# Shaping a nanobody against yeast SLX4

A protein surface that mixes greasy side chains with acidic ones poses a chemical problem: a binder must cover the nonpolar parts without stripping water from polar groups and leaving them unpartnered. The site considered here, formed by helices and loops of SLX4 isoform 1 from Saccharomyces cerevisiae, is such a surface.

Target sequence: MGSSHHHHHHSQSAASSIASPEKFCEIMMSQSMKELRQSLKTVGLKPMRTKVEIIQSLQTASQILSTANPDNKGEHGGVANFSKIEIFDHLTELIEAFPDFLERIYTFEPIPLNELIEKLFSAEPFVSQIDEMTIREWADVQGICLRNDKK

The binder is a 125-residue nanobody, which initially has no reliably predicted position on the target.

Starting sequence: EVQLLESGGGLVQPGGSLRLSCAASGRSISNFNMGWFRQAPGKGREFVATILWSDGSTYYGDSVKGRFTISRDNSKNTAYLQMNSLRAEDTAVYYCAAREKPYRGGELLLSKAYWGQGTQVTVSS

Predicted starting complex, target first:
């Protein structure tokens, strides 16, 4: 069913710690392609062509979100161990590093979407794997006015 | 916690005027920046105007500067948008927005914006 490149051993049970990358991969490889694509859509990541690419994207997101928000190490339902809300929280933390953007947000100044994405990417390259609609949804929740690029 | 209700929209001839109101309830808006946005069919949301709580400074989108005036009356918990010299391209649903200053004692955080349901303005000859 899944890939066989993990035919070596697992070091221990997940009962006393967050599930290992190997366990995460095993669980995800047992899912159908349709289930994995739905997981990407549900959490707001870009679509991928292969099962391996989807799993890598979900795994990378899980690692980043765990490191950024240690208090959110609790269990999450479904296939992914994080949700779109945690991606939104991470985007908010990233933008808080840019006071000039915060001032523009507070004045309700429309911000070019590409400029916002570039700033977020400069702080976190994984932003390139977040679906643009998710960034737009996050902006709507935060009351950030977006516009298309300048002419 | 804050509910915004826009009113004053309607049908108006080119060159006419309308005054939109944004009545807030639930909390005082005296510490909120207030803004107006609009969305025409098939277009993204466009910034129209904002007024800051701190010093009353106002800012306008290029397409409306000189024709529209944002104001507020904290005693009525209401913001206004005076729209003069209306054009067909001003036709849109107009939304009021309010954003509170981040809470004190902590890091600067993005606060939620509150949005109204919108009021339709139609400029038609």
């Amino acid at each position: 069913m899944g890939s066989s490149h993990h035919h070596h051993h697992h070091s221990q049970s997940a009962a006393s710690s967050i599930a290992s990358p190997e366990k995460f991969c095993e669980i995800m490889m047992s899912q159908s392609m349709k289930e994995l694509r739905q997981s990407l859509k549900t959490v707001g990541l870009k679509p991928m062509r292969t099962k391996v690419e989807i799993i890598q994207s979900l795994q990378t997101a899980s690692q980043i979100l765990s490191t950024a928000n240690p208090d959110n190490k609790g269990e999450h339902g479904g296939v992914a161990n994080f949700s779109k809300i945690e991606i939104f929280d991470h985007l908010t933390e990233l933008i808080e590093a840019f006071p000039d953007f915060l001032e523009r947000i507070y004045t309700f100044e429309p911000i070019p979407l590409n400029e916002l994405i570039e700033k977020l990417f400069s702080a976190e390259p994984f932003v390139s794997q977040i679906d643009e609609m998710t960034i737009r949804e996050w902006a709507d929740v935060q009351g950030i006015c977006l516009r298309n690029d300048k002419k | 916690e804050v509910q915004l209700l826009e009113s004053g929209g309607g049908l108006v001839q080119p060159g006419g005027s309308l005054r939109l109101s944004c009545a807030a309830s639930g909390r005082s808006i005296s510490n909120f920046n207030m803004g107006w946005f609009r969305q025409a069919p098939g277009k993204g949301r466009e910034f129209v105007a904002t007024i800051l709580w701190s010093d009353g400074s106002t800012y306008y989108g290029d397409s409306v500067k000189g024709r529209f005036t944002i104001s507020r009356d904290n005693s009525k918990n209401t913001a206004y948008l005076q729209m003069n010299s209306l054009r067909a391209e001003d036709t849109a649903v107009y939304y009021c927005a309010a954003r509170e200053k981040p809470y004190r004692g902590g890091e600067l955080l993005l606060s939620k914006a509150y949005w109204g349901q919108g009021t339709q303005v139609t400029v038609s000859s």

All structures and effects on binding come from a predictive model, not from measurement. Each variant is made from, and compared with, the incumbent, meaning the best design so far. Numbering is sequential along each chain rather than by an antibody scheme. Substitutions always belong to the binder, whose variable loops are called CDRs.

## 1. K101Y+L109T

With K101Y+L109T, both in CDR3, the modelled interaction gets stronger. A defined pose appears, in which binder Tyr101 hydrogen-bonds to target Glu103 and rests against it and target Tyr106. Binder Thr109 makes a backbone hydrogen bond to that same target tyrosine. Combining a flat ring with a hydroxyl plausibly suits this mixed surface, although neither substitution is isolated. The variant becomes the incumbent.

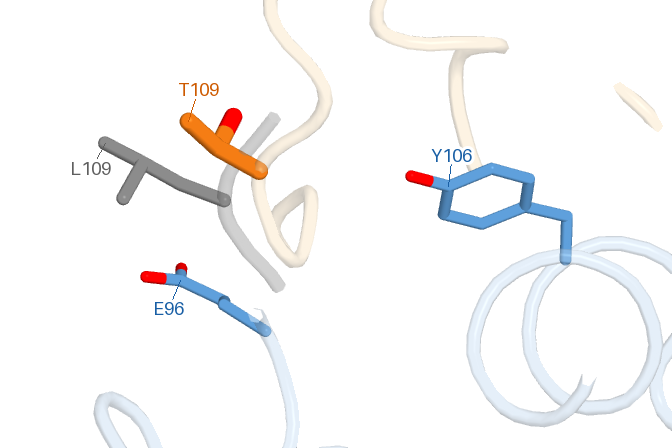
L109T near target Glu96 and Tyr106, with the old side chain gray, the new one orange and target residues blue. Only one of the repeated predictions is pictured each time, with dashes for its possible hydrogen bonds; the text follows the consensus of the predictions, so the two can differ.

## 2. E107K+S111G

The CDR3 pair E107K+S111G leaves the modelled interaction essentially unchanged. Neither glutamate nor lysine at binder position 107 holds a steady contact, and position 111 trades a brush with target Tyr106 for one with Gln142. Binder Leu110 gains contact with target Ile144, to no evident benefit. The incumbent stays.

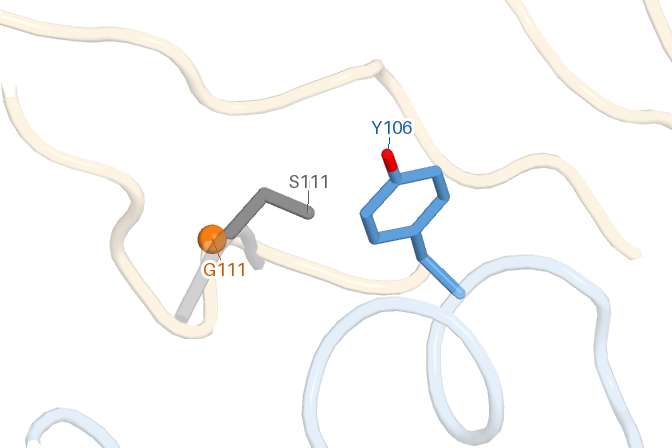
S111G beside target Tyr106.

## 3. R99S+T109Y+S111Y

R99S+T109Y+S111Y, all in CDR3, weakens the modelled interaction, and the pose becomes uncertain. In the incumbent, binder Arg99 lies along target Ile105, Tyr106 and Phe108 and hydrogen-bonds to the backbone of Gln142 and Gly143. Serine is too short to do both jobs. The new tyrosines may also crowd target Tyr106, so the cause cannot be assigned.

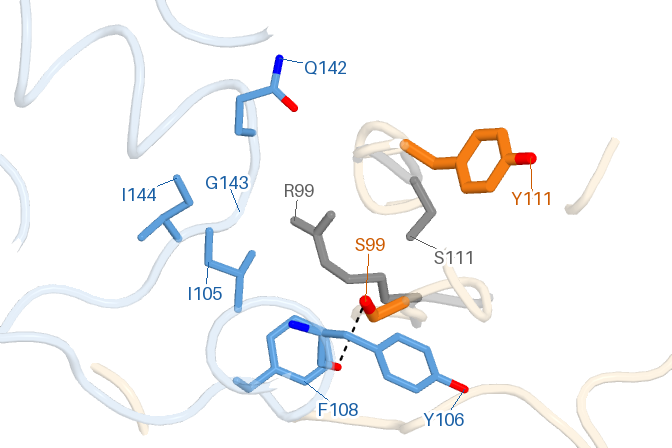
R99S and S111Y with target Ile105, Tyr106, Phe108 and Gln142 to Ile144.

## 4. P102V+L108D

The modelled interaction gets weaker with P102V+L108D in CDR3, and no dependable pose remains. Binder Pro102 had rested on target Tyr106, and binder Leu108 on target Pro99. Aspartate puts a negative charge at a nonpolar contact on an acidic helix, a likely penalty, while valine removes proline's restraint on the loop.

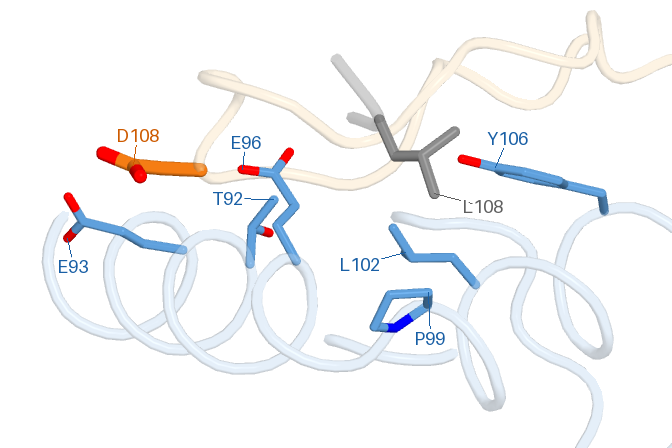
L108D, laid onto the earlier design's pose, with target residues including Glu96, Pro99, Leu102 and Tyr106.

## 5. M34W+R99L

Combining M34W in CDR1 with R99L makes the modelled interaction much weaker. The model no longer settles on a pose. Leucine offers a nonpolar surface but cannot reproduce arginine's hydrogen bonds to the target backbone. Tryptophan may also be too large where binder Met34 only grazed target Phe108.

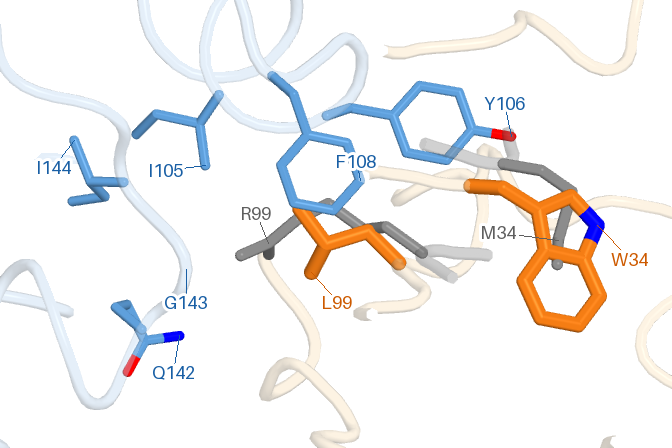
R99L and M34W with target Ile105, Tyr106, Phe108 and Gln142 to Ile144.

## 6. R99M+S111F

For R99M+S111F, the modelled interaction again weakens sharply, with no trustworthy placement. Methionine approaches arginine's length but lacks its hydrogen-bond donors. Every replacement of binder Arg99 has lost ground, which suggests that its polar tip matters, but each had company, here a bulky ring where serine skimmed target Tyr106.

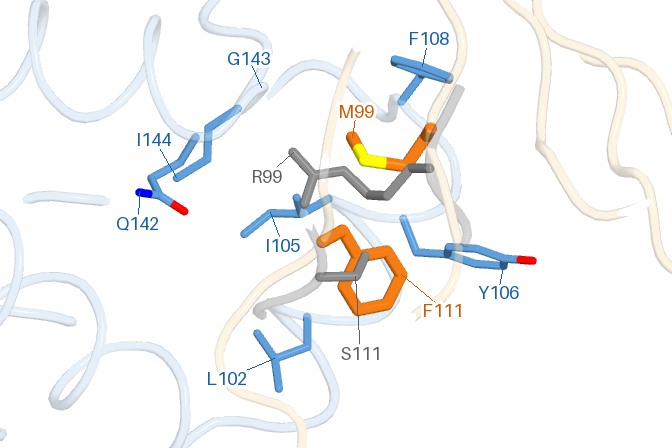
R99M and S111F with target residues including Tyr106, Phe108, Gln142 and Gly143.

## 7. Y101I+L108I

Y101I+L108I gives a weaker modelled interaction and an unresolved pose. Isoleucine at binder position 101 has neither the ring that met target Tyr106 nor a hydroxyl for target Glu103. At binder position 108, it keeps leucine's greasiness but branches closer to the backbone, which could disturb the fit against target Pro99.

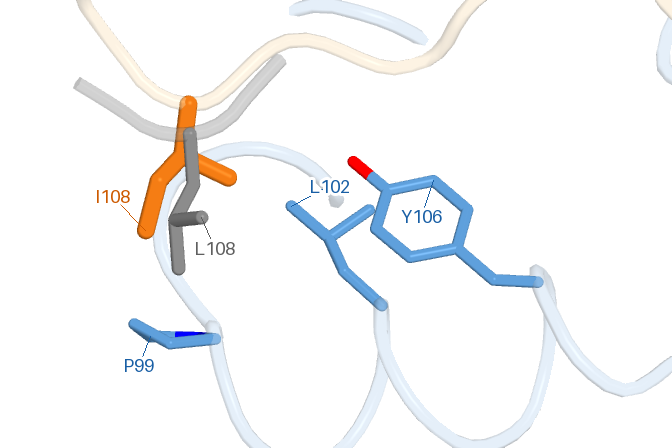
L108I with target Pro99, Leu102 and Tyr106.

## 8. A97M+Y101T

Under A97M+Y101T, at the base of CDR3 and within it, the modelled interaction gets much weaker. The pose is again uncertain. Binder Ala97 sat against target Phe108, where methionine may not fit. Threonine retains a hydroxyl at position 101 but probably cannot reach target Glu103 as tyrosine did.

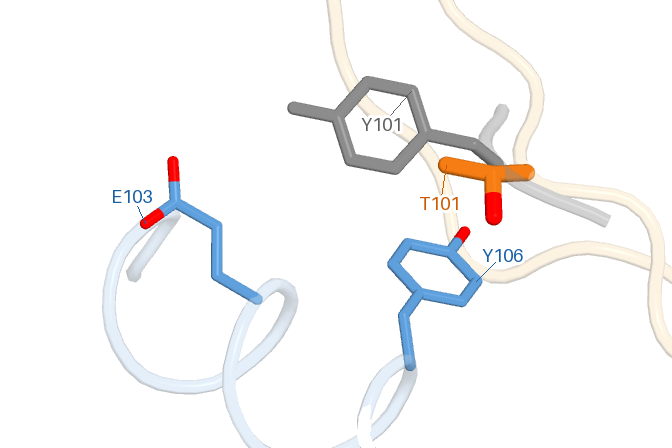
Y101T with target Glu103 and Tyr106.

## 9. M34I+P102T

With M34I+P102T, the modelled interaction gets much stronger. Binder Ile34 only grazes target Phe108, as methionine did. Binder Thr102, however, replaces proline's nonpolar contact with backbone and side-chain hydrogen bonds to target Tyr106.

Elsewhere, binder Ser111 now hydrogen-bonds to target Tyr106, binder Arg104 forms a salt bridge with target Glu96, and binder Leu108 leaves target Pro99. These shifts suggest that CDR3 has resettled, perhaps helped by a hydroxyl that the earlier valine lacked. Both substitutions enter the new incumbent.

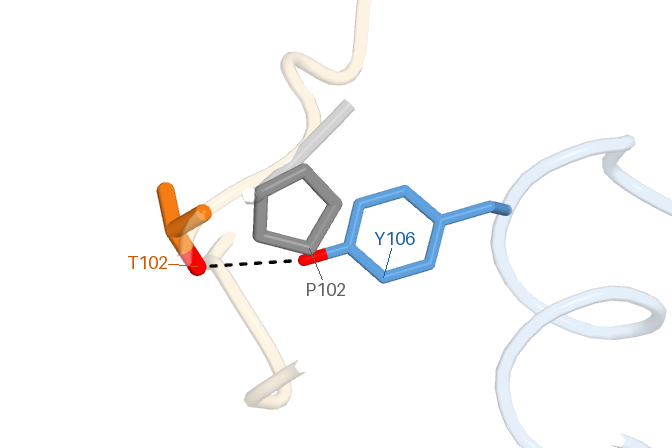
P102T beside target Tyr106.

## 10. N31T+E107K+S111G

Adding N31T+E107K+S111G strengthens the modelled interaction. Binder position 31, in CDR1, makes no steady contact before or after. Binder Lys107 just reaches target Glu96, where a positive charge should be more welcome than glutamate. Binder Gly111 keeps the backbone hydrogen bond to target Tyr106 while giving up serine's side-chain contacts.

Binder Leu110 gains contact with target Glu96, and framework Arg45 forms a salt bridge with target Asp140. E107K+S111G was neutral in variant 2, so either N31T or the changed background may account for the difference. This variant becomes the incumbent.

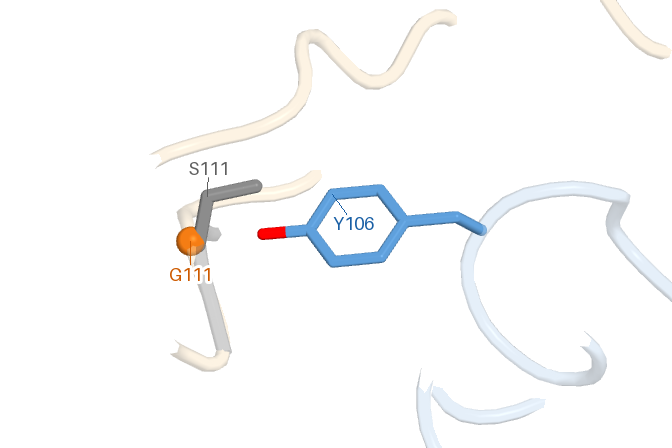
S111G next to target Tyr106.

## 11. Y101W+R104H

The CDR3 pair Y101W+R104H makes the modelled interaction much weaker. Binder Trp101 still leans on target Tyr106 but loses the hydrogen bond and packing with target Glu103. Histidine, shorter than arginine and mostly neutral, gives up the salt bridge to target Glu96. Losing the partners of these acids probably outweighs a new contact between binder Asn33 and target Phe108.

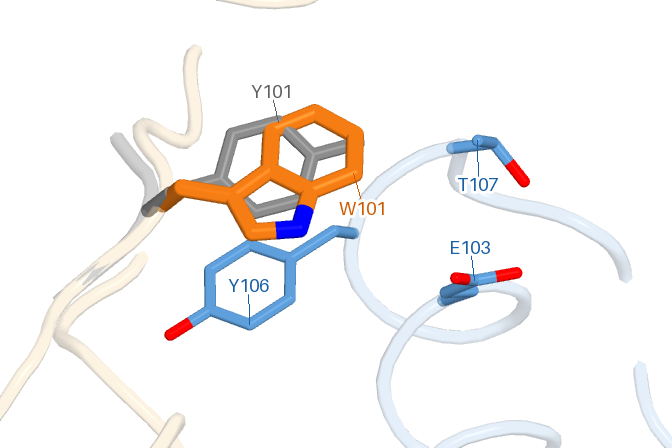
Y101W with target Glu103, Tyr106 and Thr107.

## 12. I34M+G111S

After the reversions I34M+G111S, the modelled interaction is about the same. Binder Ser111 regains its side-chain contacts with target Tyr106, binder Arg45 loses its salt bridge, and position 34 stays marginal to target Phe108. Tolerance of methionine hints that P102T drove the gain in variant 9, though offsetting effects are possible here. The incumbent is retained.

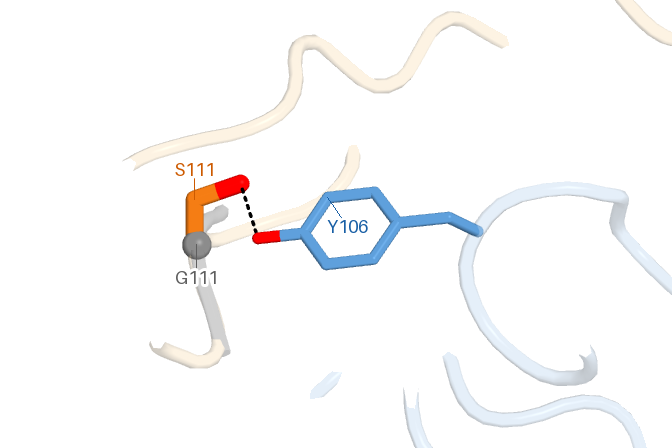
G111S beside target Tyr106.

## 13. I34M+L108G

I34M+L108G greatly weakens the modelled interaction. In the incumbent, binder Leu108 nestles against target Leu102 and Tyr106, whereas glycine only skims target Glu96 and Leu102. Methionine keeps the same faint contact with target Phe108 and was just tolerated, so the missing leucine side chain is the likelier cause.

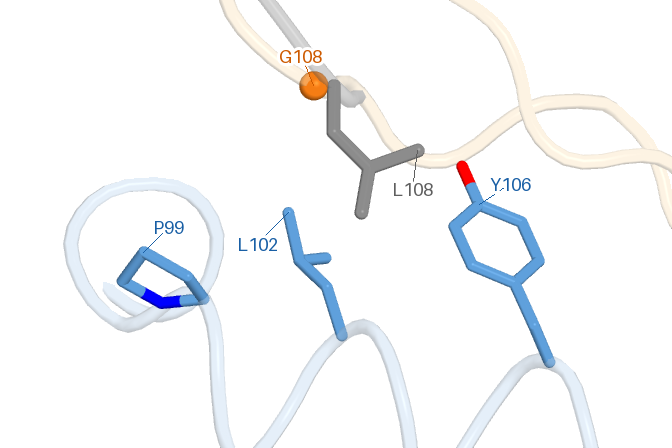
L108G with target Pro99, Leu102 and Tyr106.

## 14. K107E+G111P

The modelled interaction gets far weaker with K107E+G111P. Binder Pro111 loses the backbone hydrogen bond to target Tyr106, plausibly because proline has no amide hydrogen and restricts the chain. Binder Glu107 gives up lysine's light contact with target Glu96 and may be repelled by it. Binder Leu110 also loses its hold on target Gln142.

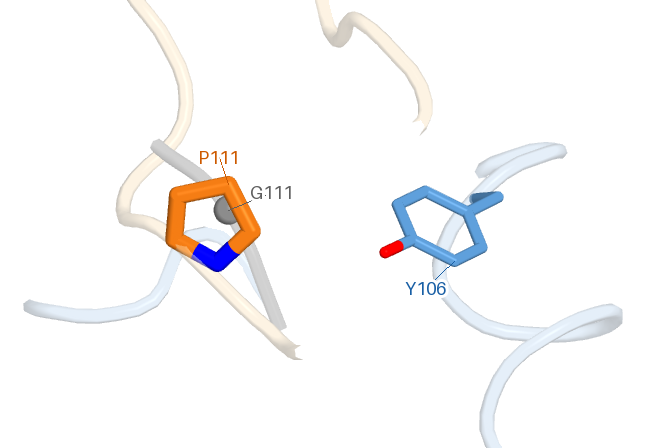
G111P beside target Tyr106.

## 15. T109A+L110Y

With T109A+L110Y in CDR3, the modelled interaction weakens greatly. Binder Leu110 had lain among target Thr92, Glu96, Leu102, Ile105 and Gln142. Tyrosine keeps most of these neighbours and adds a hydrogen bond to Gln142, but loses Ile105. Binder Ala109 keeps its backbone bond to target Tyr106 but no longer rests on Glu96, and binder Thr102 loses its side-chain bond to target Tyr106. The new hydrogen bond apparently cannot pay for the poorer fit.

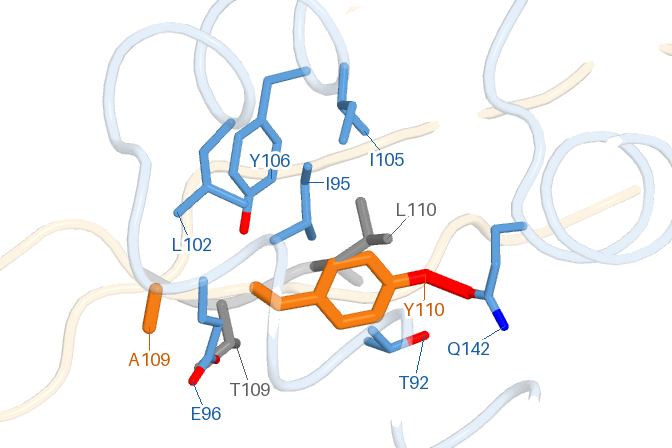
L110Y and T109A with target residues including Glu96, Ile105, Tyr106 and Gln142.

## 16. G35T+L108Y+L110I

G35T+L108Y+L110I produces a much weaker modelled interaction, with no secure pose. Threonine adds bulk in CDR1 where binder Gly35 lay just within reach of target Phe108. The other substitutions reshape both binder leucines that cover target Leu102. Any of these changes could spoil the fit.

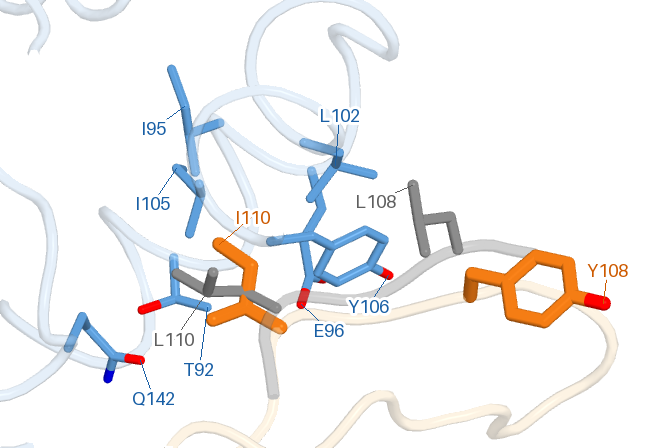
L110I and L108Y with target residues including Leu102, Ile105 and Tyr106.

## 17. G35A+L108F+L110F

On making G35A+L108F+L110F, the modelled interaction gets much weaker and the pose becomes unreliable. Phenylalanine is nonpolar like leucine, so shape may matter more than greasiness around target Leu102. The methyl group added near target Phe108 could also contribute.

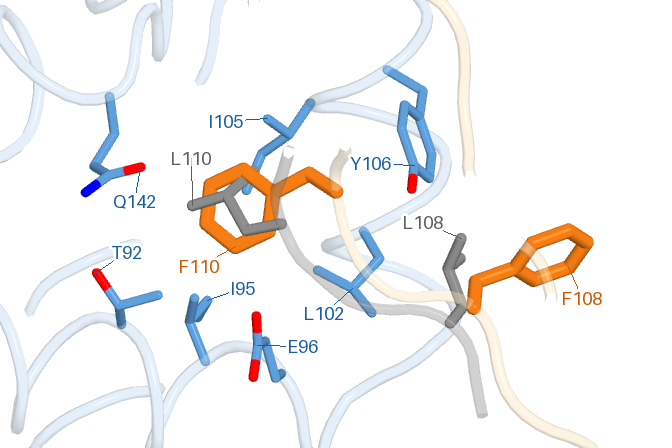
L110F and L108F with target residues including Leu102, Ile105 and Tyr106.

## The resulting design

Variant 10 is the best overall, carrying N31T+M34I+K101Y+P102T+E107K+L109T+S111G. Its modelled interaction is much stronger than that of the starting design, though the interface is predicted with only moderate confidence.

Final sequence: EVQLLESGGGLVQPGGSLRLSCAASGRSISTFNIGWFRQAPGKGREFVATILWSDGSTYYGDSVKGRFTISRDNSKNTAYLQMNSLRAEDTAVYYCAAREYTYRGGKLTLGKAYWGQGTQVTVSS

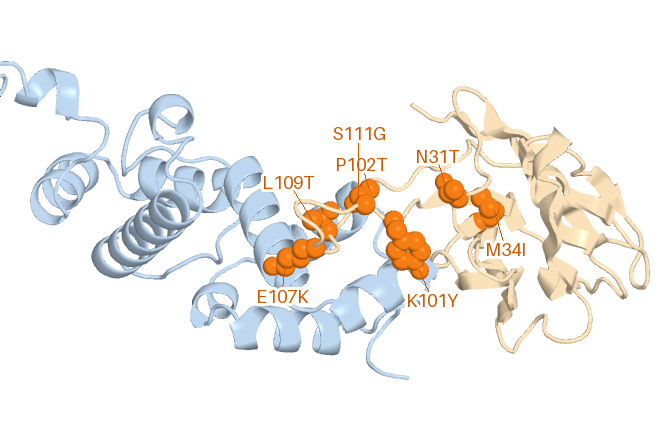
The whole final complex, with the target pale blue, the binder pale orange and side chains that differ from the start as orange spheres.

## What this target wants

The predictions favor a CDR3 that surrounds target Tyr106. Binder Tyr101 lays a ring against it while hydrogen-bonding to target Glu103, Thr102 offers a hydroxyl, and Thr109 and a small residue at 111, glycine or serine, supply backbone hydrogen bonds. They also favor arginine at binder position 99, spanning nonpolar side chains to reach the backbone of target Gln142 and Gly143, and at 104, facing target Glu96. Leucines at binder positions 108 and 110 cover the patch around target Leu102.

Outside CDR3, binder Phe37 meets target Phe108 and Cys145, binder Phe47 meets target Pro110, and binder Thr50 and Leu52 engage target Thr107, although these positions go untested.

The predictions disfavor added bulk at binder positions 34, 35 and 97 near target Phe108, rings or proline at 111, and replacement of Arg99, Tyr101, Arg104 or either leucine. Because substitutions always came in groups, these preferences remain inferences.